The target was a zinc ribbon domain-containing protein from Streptomyces, possibly a single domain of it.

Target: MLTCPACHKALPGLPAHCYACHADLTPLRHLRALADHHFNQAVRAARARHWATASEHLARTLLLNPTDTEAQTLLTKVRHHQHLADRTPRQRRGRERGRGRGLSRRMRSRS

Starting minibinder: NSSEELRRRVRRFLRGVKEMAKSPRLARGIILLALEVAEIFEASKSEAQREGGRMIRRFVEENLPEKLRKVRAEAQ

Co-folded model of the target and the binder:
């Protein structure tokens, strides 16, 4: 959840100006775009089964947007896959619930 | 004091950067991210936001100097 740095109101979207105090939110919009970029790269990496790369991008996503629940969920899944690959081969199932839906649920404006 | 609030947010961000930079695997990407955020804020029309960006850049230079040096060497 994003909050305005000037007045602390919750920001349900990310307009150019805060609806409550009219603070310029352009840097926050840039940060959100940057977070979304890393989220999309994480999804791409996870689809390619590059789990370490995916987790690196998600760490950046969450640093920029700590309340992003989709990113938190994806990171948990990515870490789980890393553990399955290292811990025991017999637990490796390839249950890719996120292979299209869960991993890219954000539907970030890729266009 | 909106400048004070921005400084508080910047400090929280930098705390996260420092924690993540402890991981050798994450350090390069986190430093690059921090420098990109600094650049975004330093380009702002708001002096308070520009100061926030300079805080970020200075923090990386002062607290993560060896890792920053490695990042810059790889970019050459």
């Amino acid at each position: 959840m994003l909050t305005c740095p000037a007045c602390h109101k919750a920001l349900p979207g990310l307009p150019a100006h805060c609806y409550a105090c009219h603070a310029d939110l352009t840097p926050l919009r840039h940060l959100r775009a940057l977070a979304d970029h890393h989220f999309n790269q994480a999804v791409r990496a996870a689809r390619a089964r590059h789990w370490a790369t995916a987790s690196e991008h998600l760490a950046r996503t969450l640093l920029l947007n700590p309340t992003d629940t989709e990113a938190q969920t994806l990171l948990t899944k990515v870490r789980h896959h890393q553990h399955l690959a290292d811990r025991t081969p017999r637990q490796r199932r390839g249950r890719e619930r996120g292979r299209g839906r869960g991993l890219s649920r954000r539907m970030r404006s890729r266009s | 004091n909106s400048s004070e609030e921005l400084r508080r947010r910047v400090r929280r961000f930098l705390r996260g950067v420092k924690e993540m930079a402890k991981s050798p695997r994450l350090a390069r990407g986190i430093i690059l991210l921090a420098l990109e955020v600094a650049e975004i804020f330093e380009a702002s029309k708001s002096e308070a936001q520009r100061e926030g960006g300079r805080m970020i850049r200075r923090f990386v230079e002062e607290n993560l100097p060896e890792k920053l040096r490695k990042v810059r060497a790889e970019a050459q």

All structures and binding outcomes here were predicted from models of the binder–target complex, and none was measured.

Round 1, p.Val17Ile/p.Val37Leu, gave a large predicted loss against the starting design. Val17, in the binder's first helix, had grazed target Leu63, while Val37, in its second, had rested against target Leu31. The variant could not be docked reliably. Both changes added bulk, so crowding was plausible, but neither was tested alone.

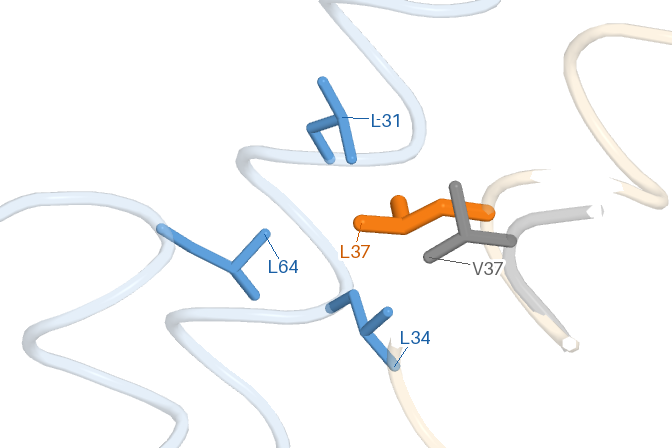
Binder p.Val37Leu beside target Leu31, Leu34 and Leu64, with the old side chain gray, the new one orange and target residues blue. Dashes in these pictures mark polar contacts in a single prediction; only those that persist from model to model count as bonds in the text.

Round 2, p.Arg12Asn/p.Gly16Asp, produced a large predicted gain and became the baseline. Both positions lay in the first helix. Residue 12 made no lasting target contact before or after, residue 16 still only brushed target Leu63, and binder Met20 lost touch with target Ala59. These contacts did not explain the gain. Making a very basic helix less positive, or replacing its flexible glycine, may have helped, but the effects could not be separated.

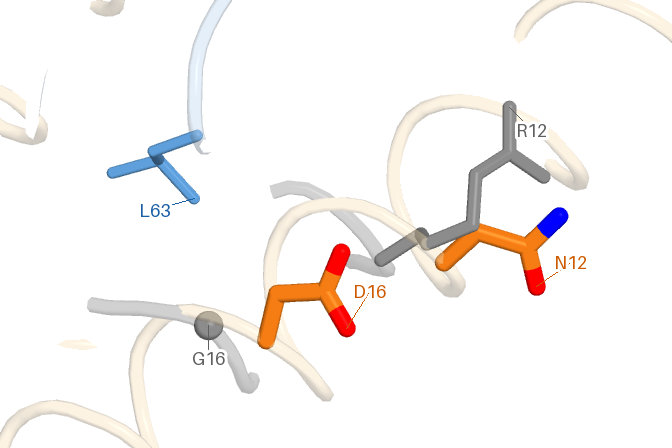
Binder p.Arg12Asn/p.Gly16Asp, shown with target Leu63.

In round 3, p.Ser2Asp/p.Arg8Lys brought a large predicted loss. Residue 2, in the binder's opening loop, kept its contact with target Ala6, and residue 8, in the first helix, had no consistent partner either way. However, the binder shifted, and its Leu33 came away from target Leu34. Which change caused the movement was unclear.

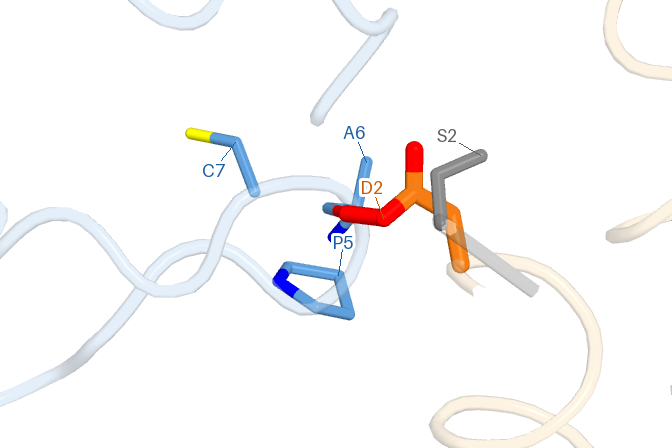
Binder p.Ser2Asp near target Pro5, Ala6 and Cys7.

Round 4 tried p.Ala27Arg, and the predicted loss was large. Ala27, in the second helix, had no regular contact with the target, yet the arginine variant had no dependable binding mode. Contacts offered no explanation, though a long, charged side chain might have disturbed the binder's own fold.

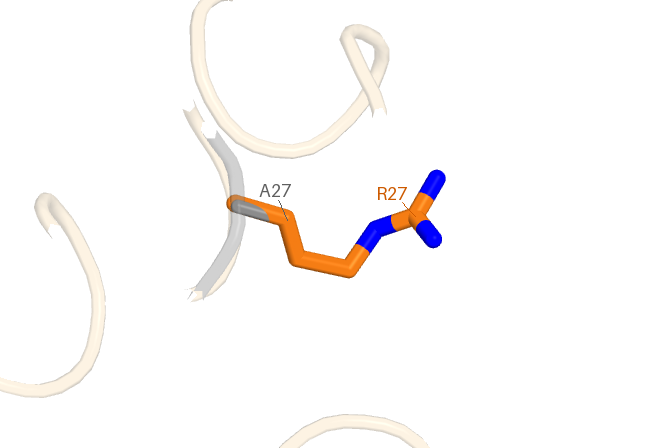
Binder p.Ala27Arg overlaid on the baseline pose, with no target residue close enough to draw.

With p.Leu33Pro, round 5 ended in a large predicted loss. Leu33 had reached from the second helix to target Leu34, Arg60, Leu63 and Leu64, a mostly hydrophobic patch well suited to leucine. The variant could not be placed with confidence. Proline probably gave up that packing and, lacking a backbone NH, also disrupted the helix.

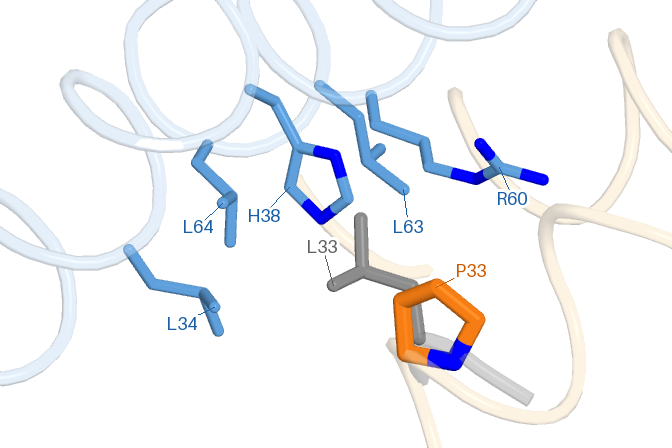
Binder p.Leu33Pro overlaid on the baseline pose, among target Leu34, His38, Arg60, Leu63 and Leu64.

Round 6 combined p.Gly29Leu/p.Ile30Thr for a large predicted loss. In the second helix, Gly29 had skimmed target Arg60, and Ile30 had lain against target Ala59 and Leu63. No convincing complex emerged. Leucine may have been too big for glycine's space, or threonine too small and polar to replace isoleucine.

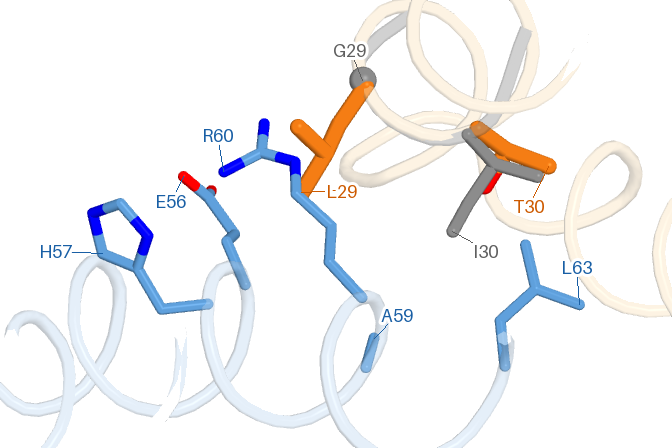
Binder p.Gly29Leu/p.Ile30Thr overlaid on the baseline pose, near target Glu56, His57, Ala59, Arg60 and Leu63.

Round 7, p.Leu33Arg/p.Gln49Thr, also registered a large predicted loss, with the binder's placement left uncertain. Arginine at 33 would have brought a positive charge among the target's leucines and beside its Arg60. Gln49, in the third helix, had hydrogen-bonded to the backbone of target Asp24 and touched Pro27, which the shorter threonine might not have reached. Either change could have been responsible.

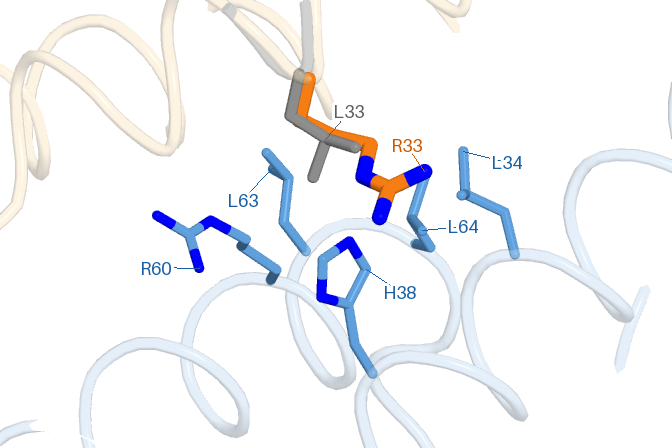
Binder p.Leu33Arg overlaid on the baseline pose, among target Leu34, His38, Arg60, Leu63 and Leu64.

A large predicted loss followed p.Leu6Val/p.Glu36Lys in round 8. Leu6, in the first helix, had lightly touched target Pro5, and Glu36, in the second, had leaned on target Leu34. Shortening one side chain and reversing the other's charge left no trustworthy pose from which to assign the blame.

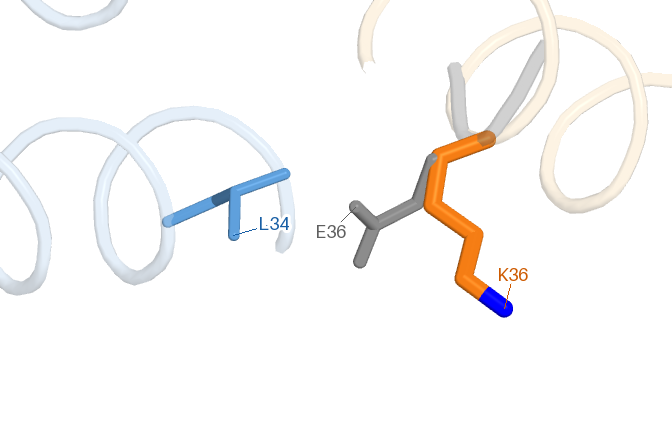
Binder p.Glu36Lys overlaid on the baseline pose, beside target Leu34.

Round 9 made p.Leu6Glu alone, at a large predicted loss. Glutamate still grazed target Pro5, but the binder moved. Its Glu5 separated from target Pro5 and His8, and its Arg9 lost a hydrogen bond to the backbone of target Thr3. This suggested that Leu6 helped position its neighbors against the target's N-terminal loop.

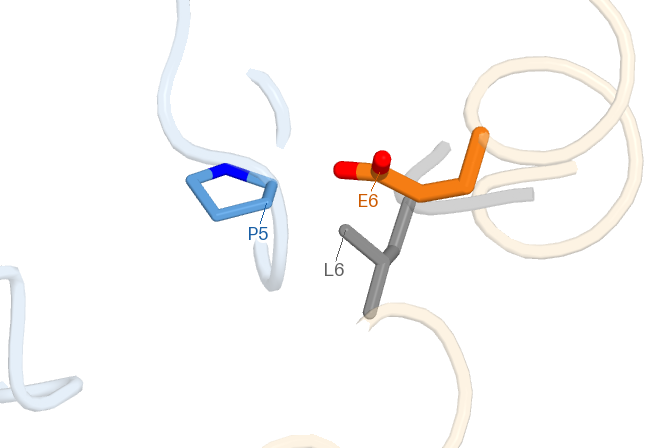
Binder p.Leu6Glu beside target Pro5.

For p.Glu36Leu in round 10, the result was a large predicted loss. Leucine might have seemed a natural partner for target Leu34, but the variant found no reliable pose. The original contact did not explain why glutamate was preferred. Its negative charge, absent from both replacements tried, may have mattered.

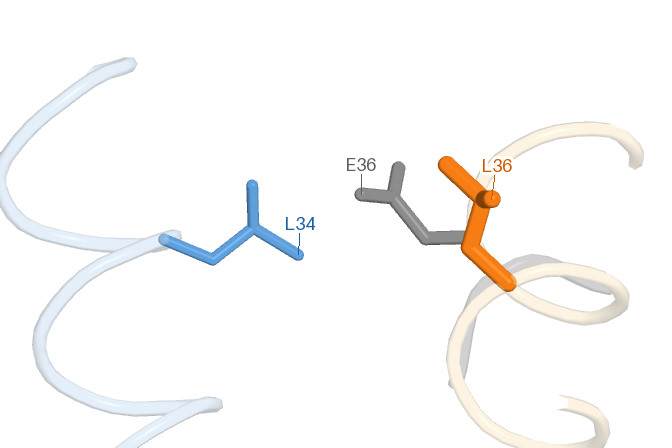
Binder p.Glu36Leu overlaid on the baseline pose, beside target Leu34.

Round 11 introduced p.Leu6Ser and showed a large predicted loss. Serine had no lasting target contact, binder Glu5 again left target Pro5, and binder Arg9 again lost its bond to the Thr3 backbone. A small polar residue apparently supported this region poorly too.

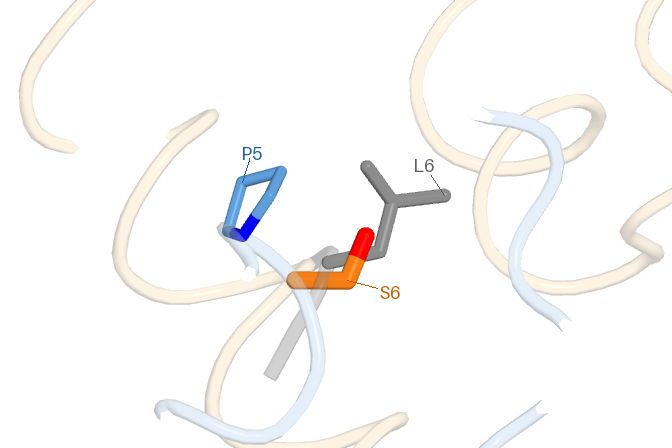
Binder p.Leu6Ser near target Pro5.

The change in round 12, p.Ile30Met, led to a large predicted loss. Although methionine was still hydrophobic, no credible pose remained to show whether it could match isoleucine's fit against target Ala59 and Leu63. With the earlier threonine variant, this suggested a need for both nonpolar character and the right shape.

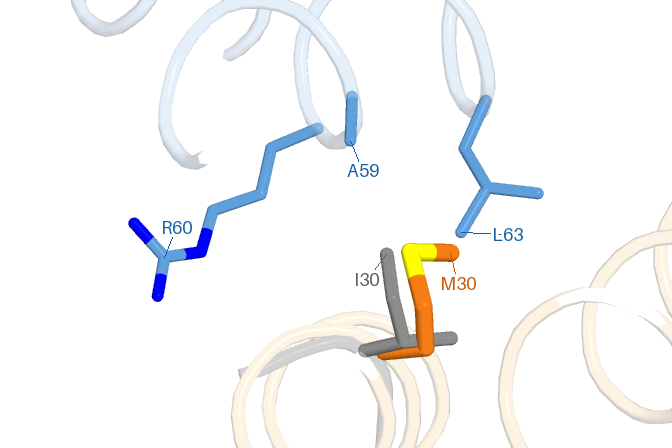
Binder p.Ile30Met overlaid on the baseline pose, near target Ala59, Arg60 and Leu63.

In round 13, p.Glu5Tyr came out as a large predicted loss. Binder Glu5 had nestled against target Pro5 and His8, whereas the tyrosine variant could not be confidently docked. A rigid ring may have fitted this loop less well than a flexible, acidic side chain.

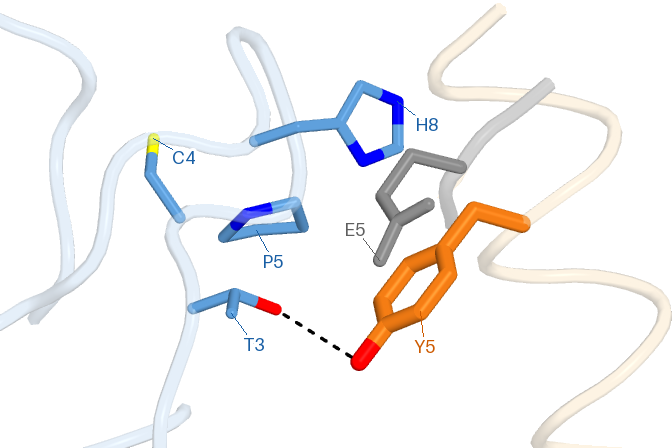
Binder p.Glu5Tyr beside target Thr3, Cys4, Pro5 and His8.

Round 14, p.Gln49Tyr, delivered a large predicted gain and was carried forward into the baseline. Tyrosine gave up glutamine's hydrogen bond to the backbone of target Asp24, kept the contact with Pro27 and added Leu28. Aromatic rings sit well against proline and leucine, so broader nonpolar coverage probably outweighed the lost bond.

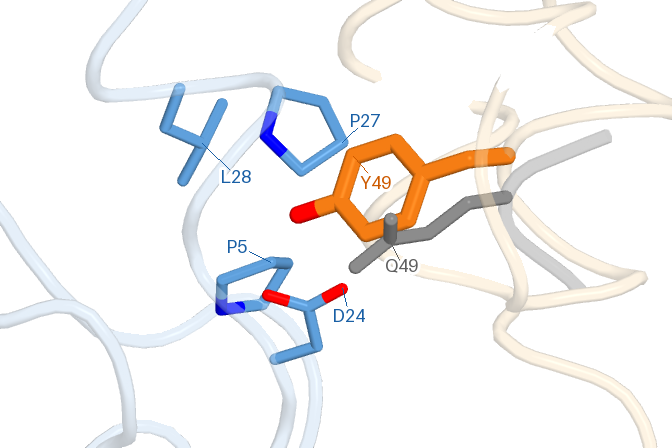
Binder p.Gln49Tyr among target Pro5, Asp24, Pro27 and Leu28.

Round 15 tested p.Leu6Phe, with a clear but more moderate predicted loss. Phenylalanine sat more fully against target Pro5 than leucine had, but binder Glu5 lost its own contact there. As with glutamate and serine, replacing Leu6 appeared to unsettle its neighbor.

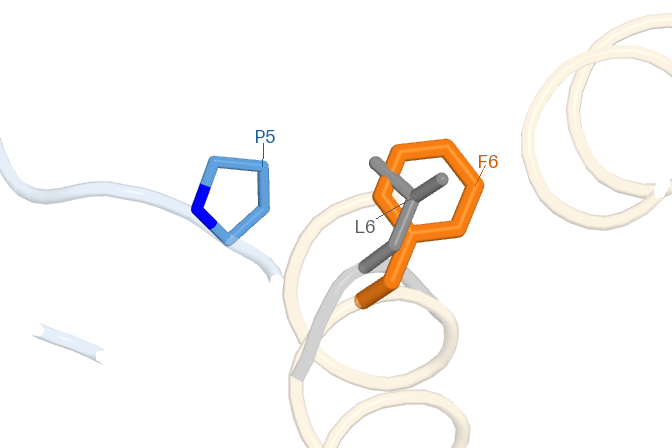
Binder p.Leu6Phe beside target Pro5.

In round 16, p.Ile40Gln/p.Tyr49Lys incurred a large predicted loss. Ile40, in the second helix, had covered target Pro27 and His30, while Tyr49 had covered Pro27 and Leu28. The variant's position was unresolved. Both changes made the surface facing Pro27 more polar, a likely cause, though their shares were unknown.

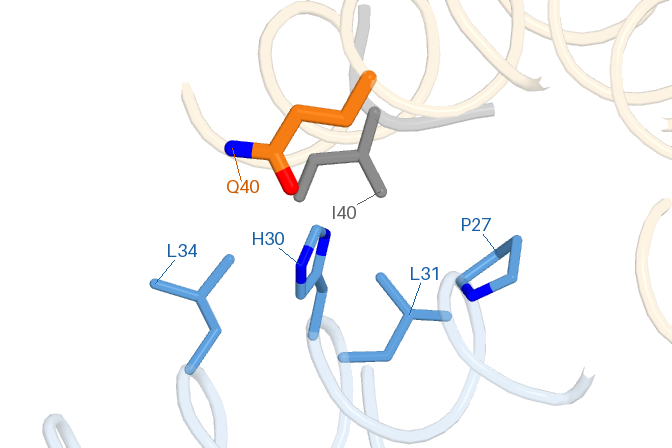
Binder p.Ile40Gln overlaid on the baseline pose, near target Pro27, His30, Leu31 and Leu34.

The best design overall was the round 14 baseline, carrying p.Arg12Asn/p.Gly16Asp/p.Gln49Tyr. It had a confidently modeled interface and a large predicted gain over the start.

Best design: NSSEELRRRVRNFLRDVKEMAKSPRLARGIILLALEVAEIFEASKSEAYREGGRMIRRFVEENLPEKLRKVRAEAQ

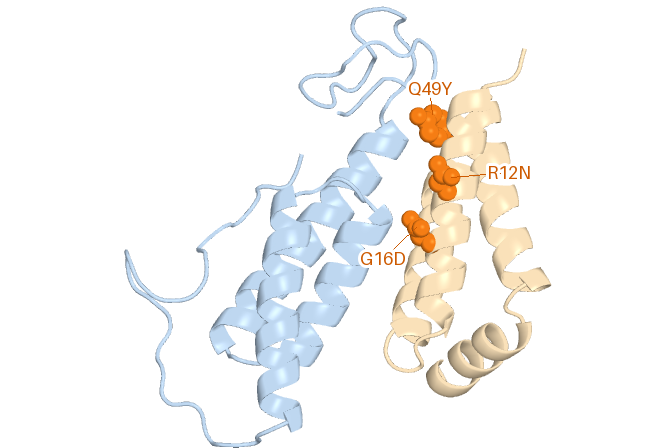
The whole final complex, with the target pale blue, the binder pale orange and side chains that differ from the start as orange spheres.

Overall, the predictions favored nonpolar side chains against the target's helices. Binder Leu33 met target Leu34, Arg60 and Leu64, while binder Phe13, Val17, Met20 and Ile30 gathered around target Leu63. Binder Val37, Ile40, Phe41 and Tyr49 covered target Pro27, Leu28, His30 and Leu31, with the aromatic ring at 49 the clearest single improvement.

At the edges, the models favored keeping binder Glu5 and Leu6 by the target's N-terminal loop, Glu36 beside target Leu34, and the Asn12/Asp16 pair. Binder Arg9 and Arg25 supplied hydrogen bonds to target Thr3 and Ser55, respectively, though neither arginine was varied. The predictions argued against proline or charge at binder position 33, arginine at 27 and polar replacements facing target Pro27. They also discouraged assuming that any hydrophobic residue would do, since Phe6, Met30 and Leu36 each gave a predicted loss.